# Tuning a nanobody against a DUF3006 protein

The target, a DUF3006 domain-containing protein from Exiguobacterium (possibly one domain of it): MVTFTGYIVELEPTRMRVAPNLDANPFDGIVFHWEEPLREDETPLAVGQQVRVEHDEKMTRSLPPQATAHRIDVL

The starting nanobody: QVQLVESGGGLVQAGGSLRLSCAASRSKEKVLVMGWYRQAPGKQRELVADIWTNGLPIYADSVKGRFTIARDNAKNTAYLQMNSLKPEDTAVYYCNAAPNPNERNELWGQGTQVTVSS

Predicted complex (target, then binder):
């Protein structure tokens, strides 16, 4: 199991890019994807929030890497 | 041809430290990601840590806070500082590298034994 902590810098309904700093270039961080219904009755995600993401070890060999999220906690 | 040159490892008491190195020698291209996986007898190979060319580190939760990965892009070399070692960290540690984002050929080192005695 792997977790990553960072800030939401791009956000879409089932995809987000999370980077160590808010002042991130387009290649910084990790792009997380998930399938509905991963999040229910939780506070909506928003750009600028700090999150902790539990994800698969397997990540794409790309920049930024992409991974499947299994849990997203707003910190 | 790109080769991975591994160093470090060995036997250490629990609570001790070791530092692994992995250099992608003869590479003319940036190496996109470098890191380590480990495999204990009878277990599947698992991620320990990766570091991407932009400095992004990724750690398995089991080593977070104890291990630190870093890289020197000028030398295409990654370093894994392993502190507060536990007997559970005993494994063969394999350097892994992916040279660029459009290649599917990953490189694997021959492996370095790390043994942590209680």
């Amino acid at each position: 199991m792997v977790t990553f902590t960072g800030y939401i810098v791009e956000l879409e309904p089932t995809r987000m890019r999370v980077a160590p700093n808010l002042d991130a270039n387009p290649f910084d961080g990790i792009v997380f994807h998930w399938e509905e219904p991963l999040r229910e009755d939780e506070t909506p995600l928003a750009v600028g929030q700090q999150v902790r993401v539990e994800h698969d070890e397997k990540m794409t060999r790309s920049l930024p890497p992409q991974a499947t999220a299994h849990r997203i906690d707003v910190l | 041809q790109v080769q991975l040159v591994e160093s470090g490892g060995g036997l250490v008491q629990a609570g001790g430290s070791l530092r692994l190195s992995c250099a992608a020698s003869r590479s003319k291209e940036k190496v996109l990601v470098m890191g380590w996986y480990r495999q204990a007898p009878g277990k599947q190979r698992e991620l320990v840590a990766d570091i991407w060319t932009n400095g992004l580190p990724i750690y398995a939760d089991s080593v977070k806070g104890r291990f630190t990965i870093a890289r020197d892009n000028a030398k295409n070399t990654a370093y894994l500082q392993m502190n507060s070692l536990k007997p559970e960290d005993t494994a063969v540690y394999y350097c892994n590298a992916a040279p660029n984002p459009n290649e599917r050929n990953e490189l694997w080192g021959q492996g370095t034994q790390v043994t942590v005695s209680s």

The target site combines strand residues V2, T3, F4, I30 and H55 with loop residues M1, F27–G29, E57–L63 and P65. Numbering runs sequentially along each chain, without an antibody scheme.

Structures and binding changes alike are computed by a model, not measured. Each variant is compared with the baseline, the best design so far. The starting nanobody cannot be placed reliably on the target, so its contacts are unknown.

## L56→Y

Does an aromatic ring suit the binder's CDR2 in place of leucine?

Prediction: Binding is reduced. The variant has no dependable pose either, so contacts cannot explain why.

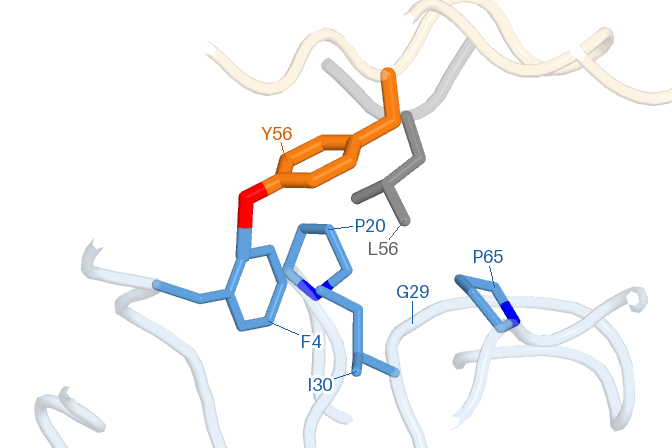
L56→Y near target F4, I30 and P65, with the old side chain gray, the new one orange and target residues blue. Here and below, any dashes link polar atoms that lie close in one sampled model; the discussion ignores those that don't recur across predictions.

## L56→I/I58→R

What if CDR2 takes both a leucine isomer and a positive charge?

Prediction: This is a poorer predicted binder. Placement stays uncertain, and the two effects cannot be separated here.

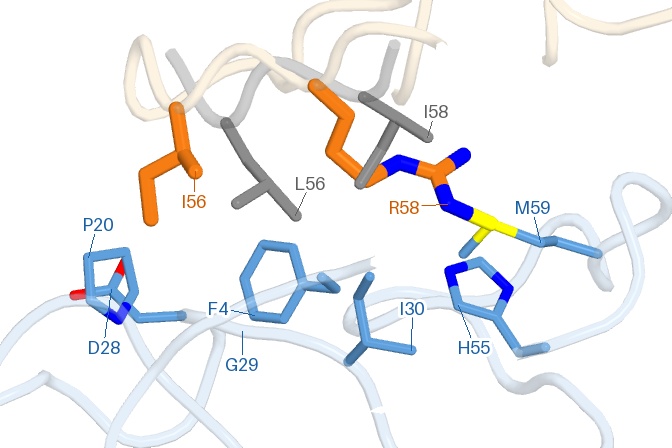
L56→I/I58→R near target F4, D28, I30 and M59.

## T53→P

How does CDR2 respond to trading a hydroxyl for proline's ring?

Prediction: Affinity falls, with no clear pose. Proline restricts the backbone, which may not suit this position.

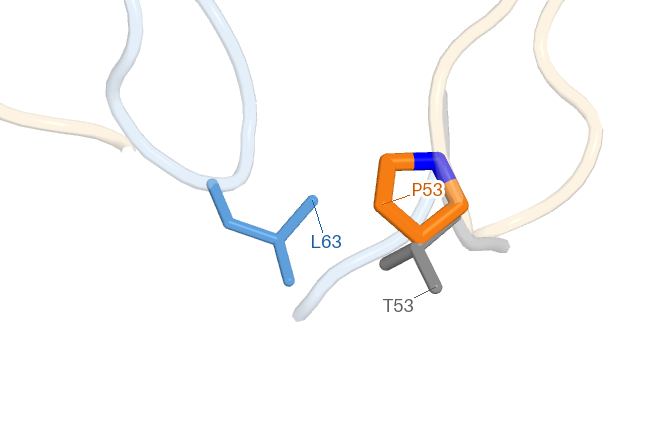
T53→P beside target L63.

## E106→Q

Does it matter if this CDR3 glutamate becomes an amide?

Prediction: The substitution is predicted to be deleterious. Shape is largely preserved, suggesting that the charge matters, though the interface remains undefined.

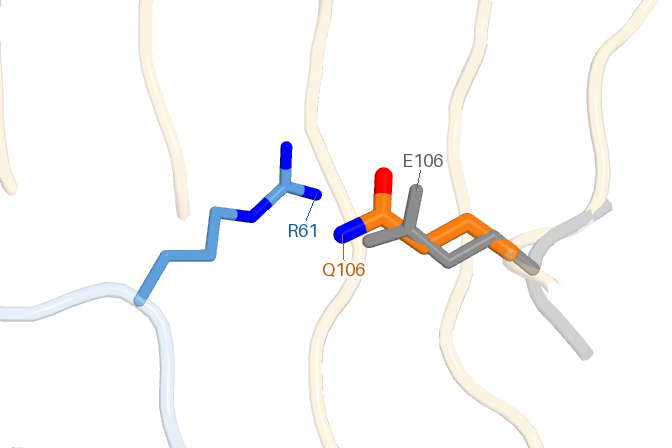
E106→Q near target R61, with the old binder laid onto the new pose.

## Y59→F

What does removing the hydroxyl from this CDR2 tyrosine do?

Prediction: Binding is weaker. Without a settled pose, the hydroxyl's role is unknown.

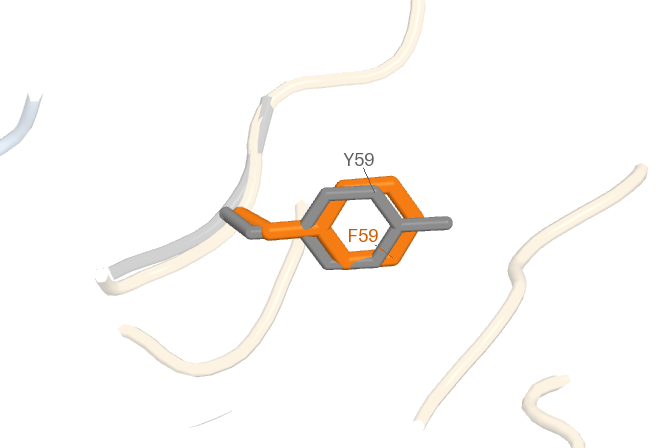
Y59→F, with no target residue close enough to draw.

## L32→V

How does a shorter hydrophobic side chain fare in CDR1?

Prediction: Predicted affinity falls and docking remains ambiguous. Valine branches closer to the backbone than leucine, a shape that may fit less well.

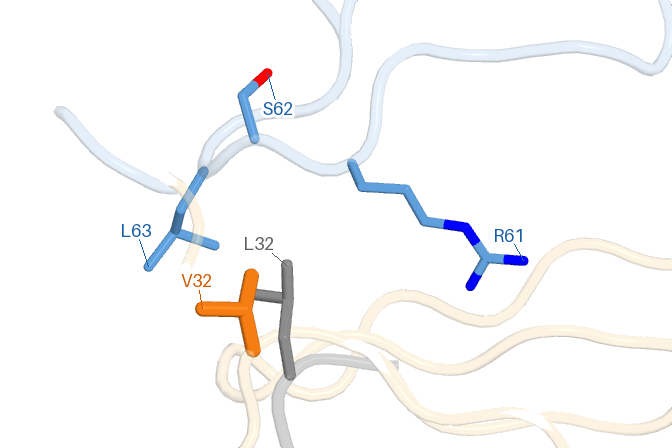
L32→V beside target R61, S62 and L63.

## I58→L

What happens when this CDR2 side chain keeps its size but shifts its branch?

Prediction: Even this modest change is predicted to be deleterious. There are no trustworthy contacts to account for it.

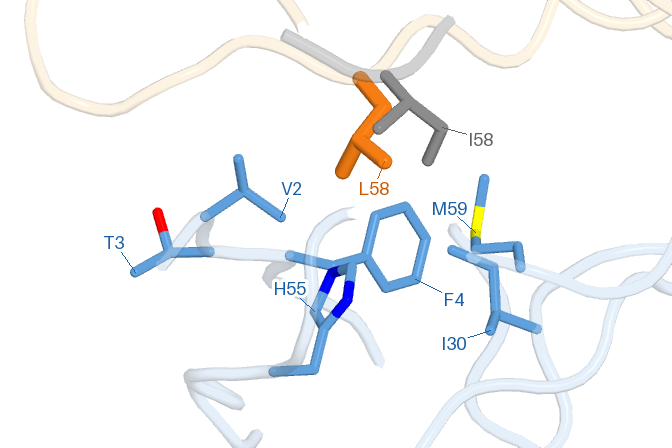
I58→L near target F4, I30 and M59.

## N54→L/L56→Y

What about pairing the CDR2 tyrosine with a nearby amide-to-leucine swap?

Prediction: Binding is reduced, and the pose is still unresolved. L56→Y also loses alone, so the leucine's contribution is unclear.

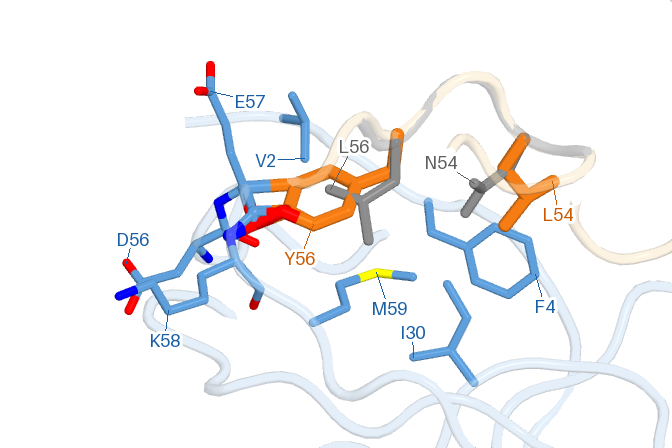
N54→L/L56→Y near target F4, I30 and M59, with the old binder laid onto the new pose.

## N96→E/A98→M

Does CDR3 suit an added acid and a long, flexible hydrophobic side chain?

Prediction: The pair makes a poorer predicted binder, again without reliable placement. Either substitution could be responsible.

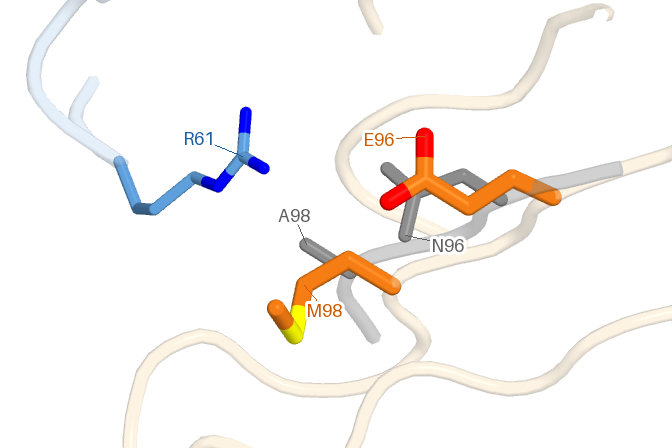
N96→E/A98→M near target R61.

## W52→F

How does a smaller aromatic perform in CDR2?

Prediction: Affinity falls. Phenylalanine offers less surface and lacks the indole NH, but the uncertain pose cannot show whether either matters.

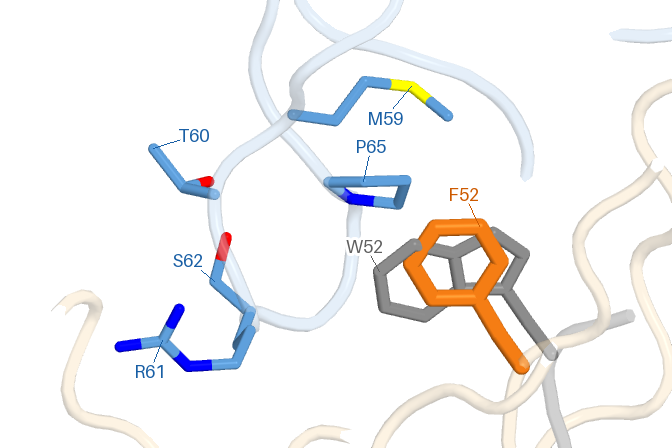
W52→F near target M59, R61 and P65.

## L56→I

What does this CDR2 isoleucine do without the accompanying arginine?

Prediction: It too gives weaker predicted binding and no firm pose. Hydrophobicity alone does not seem to define this position's preference.

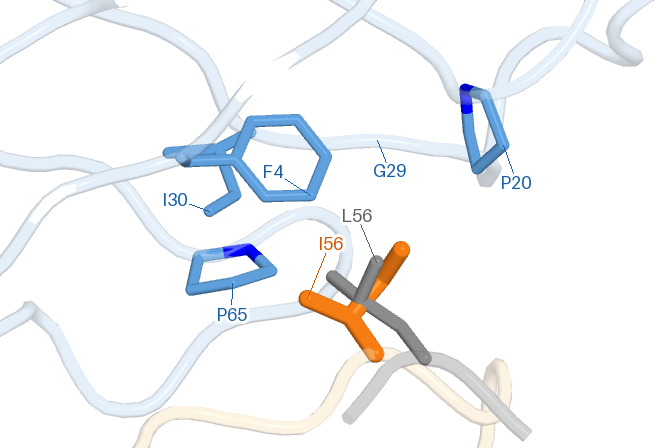
L56→I near target F4, I30 and P65.

## L56→Q/Y59→L

What if CDR2 gains a polar amide and gives up an aromatic ring?

Prediction: Binding is reduced. The complex remains ill-defined, and neither substitution is tested alone.

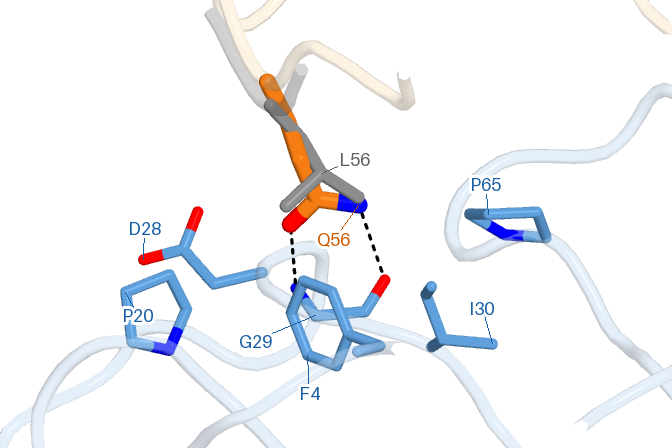
L56→Q near target F4, I30 and P65.

## P57→E

How does replacing the CDR2 proline with glutamate play out?

Prediction: Binding is greatly improved, and this variant becomes the baseline. The nanobody now has a defined pose, yet its new E57 makes no consistent contact with the target. The effect is probably indirect: removing proline may free the backbone to position neighboring side chains, though the added charge could also contribute.

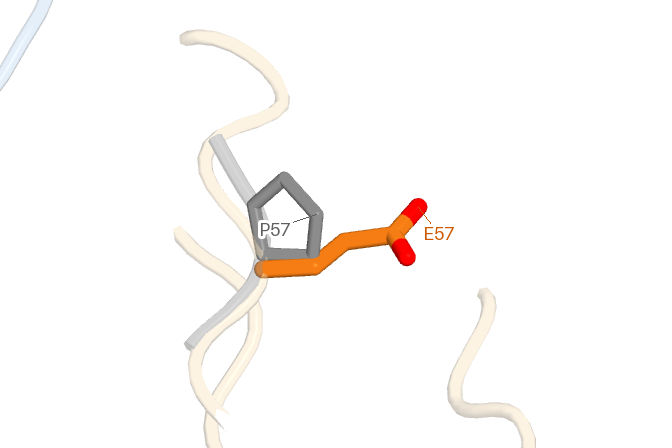
P57→E, with no target residue close enough to draw.

## L32→I

In the new baseline, CDR1's L32 rests against target R61 and L63. What does isoleucine do there?

Prediction: This is a poorer predicted binder, so leucine stays. I32 keeps the L63 contact but loses R61, and binder N102 loses its backbone-to-backbone hydrogen bond with that arginine. Isoleucine, like the earlier valine, branches next to the backbone, so leucine's shape may be better for reaching R61.

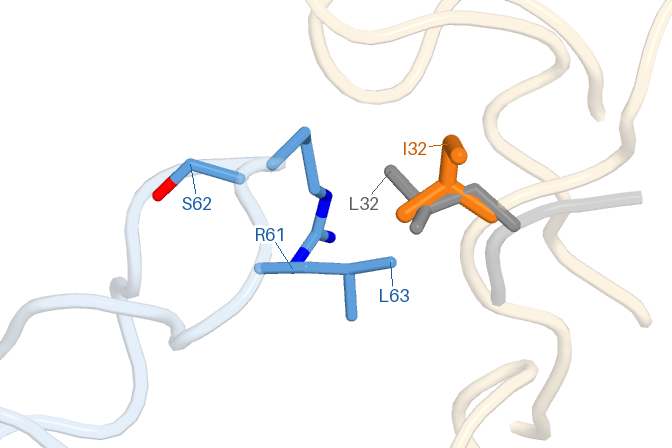
L32→I beside target R61, S62 and L63.

## A98→S/P101→D

In CDR3, A98 lies against target R61, while P101 only grazes it. What comes of adding a hydroxyl and an acid?

Prediction: The pair is predicted to be beneficial and joins P57→E in the baseline. S98 retains the packing and adds a hydrogen bond to R61, while D101 still only brushes it. Binder N96 and N102 lose their hydrogen bonds to R61, so the arginine changes partners. The serine bond, nearby negative charge or a freer backbone could each help, and neither substitution can take sole credit.

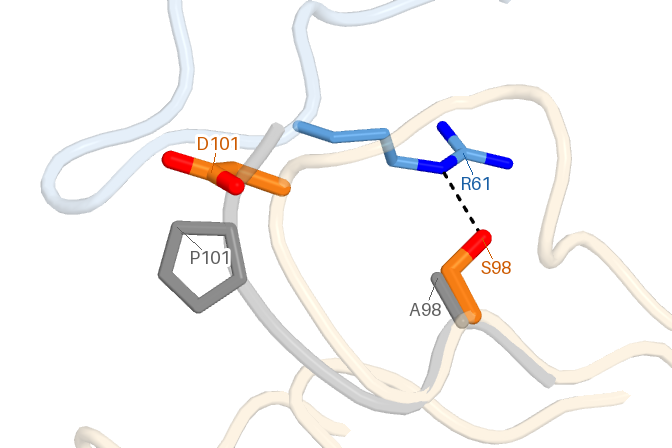
A98→S/P101→D beside target R61.

## T53→I

CDR2's T53 makes glancing contact with target L63. How does a fully nonpolar side chain compare?

Prediction: Predicted affinity rises, and the substitution is kept. Isoleucine is a plausible neighbor for leucine, but I53's contact stays marginal, and binder N54 stops packing against L63. The contacts do not explain the gain.

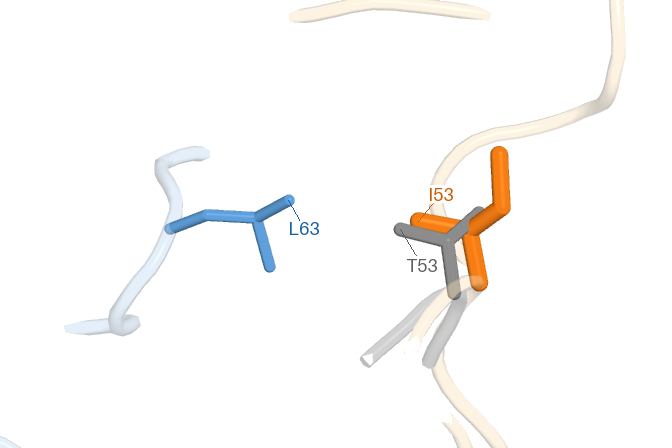
T53→I beside target L63.

## The resulting design

The best design carries T53→I/P57→E/A98→S/P101→D: QVQLVESGGGLVQAGGSLRLSCAASRSKEKVLVMGWYRQAPGKQRELVADIWINGLEIYADSVKGRFTIARDNAKNTAYLQMNSLKPEDTAVYYCNASPNDNERNELWGQGTQVTVSS

Its predicted binding is far stronger than the starting nanobody's, and the modelled interface is moderately confident.

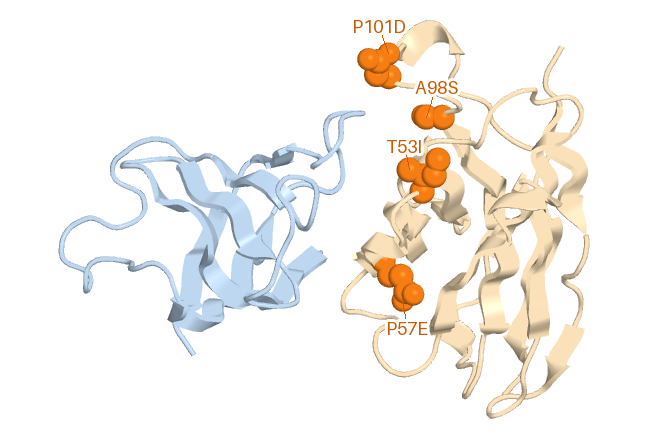
The whole final complex, with the target pale blue, the binder pale orange and side chains that differ from the start as orange spheres.

## What this target wants

The predictions favor surrounding target R61 with both packing and polar partners. Binder L32, V33, W52 and E103 lie against it, S98 adds a hydrogen bond, and E106 forms a salt bridge. That suggests keeping a small polar residue at 98, introduced together with D101, and an acid at 106. Leucine at 32 also reaches target L63.

CDR2 supplies a hydrophobic face. The broad ring of W52 covers target M59 and P65, L56 meets F4, I30 and P65, and I58 meets F4, I30 and M59. Beside them, binder N54 hydrogen-bonds to the target's F27 backbone. The predictions also favor isoleucine at binder position 53 and, most strongly, glutamate over proline at 57, despite little or no direct contact.

The framework contributes too, although no variant tests it. Binder D61 packs along target M1–T3 and hydrogen-bonds to M1 and T3, while K64 also bonds to T3. Binder L47 packs against target E57 and makes a backbone hydrogen bond with it. Binder E46 sits near that same acid, a possible source of repulsion.

The model disfavors valine or isoleucine at binder position 32, proline at 53, phenylalanine at 52 or 59, tyrosine or isoleucine at 56, leucine at 58 and glutamine at 106. Except for L32→I, these were tried before a pose emerged, so they are tentative cautions about chemistry and shape.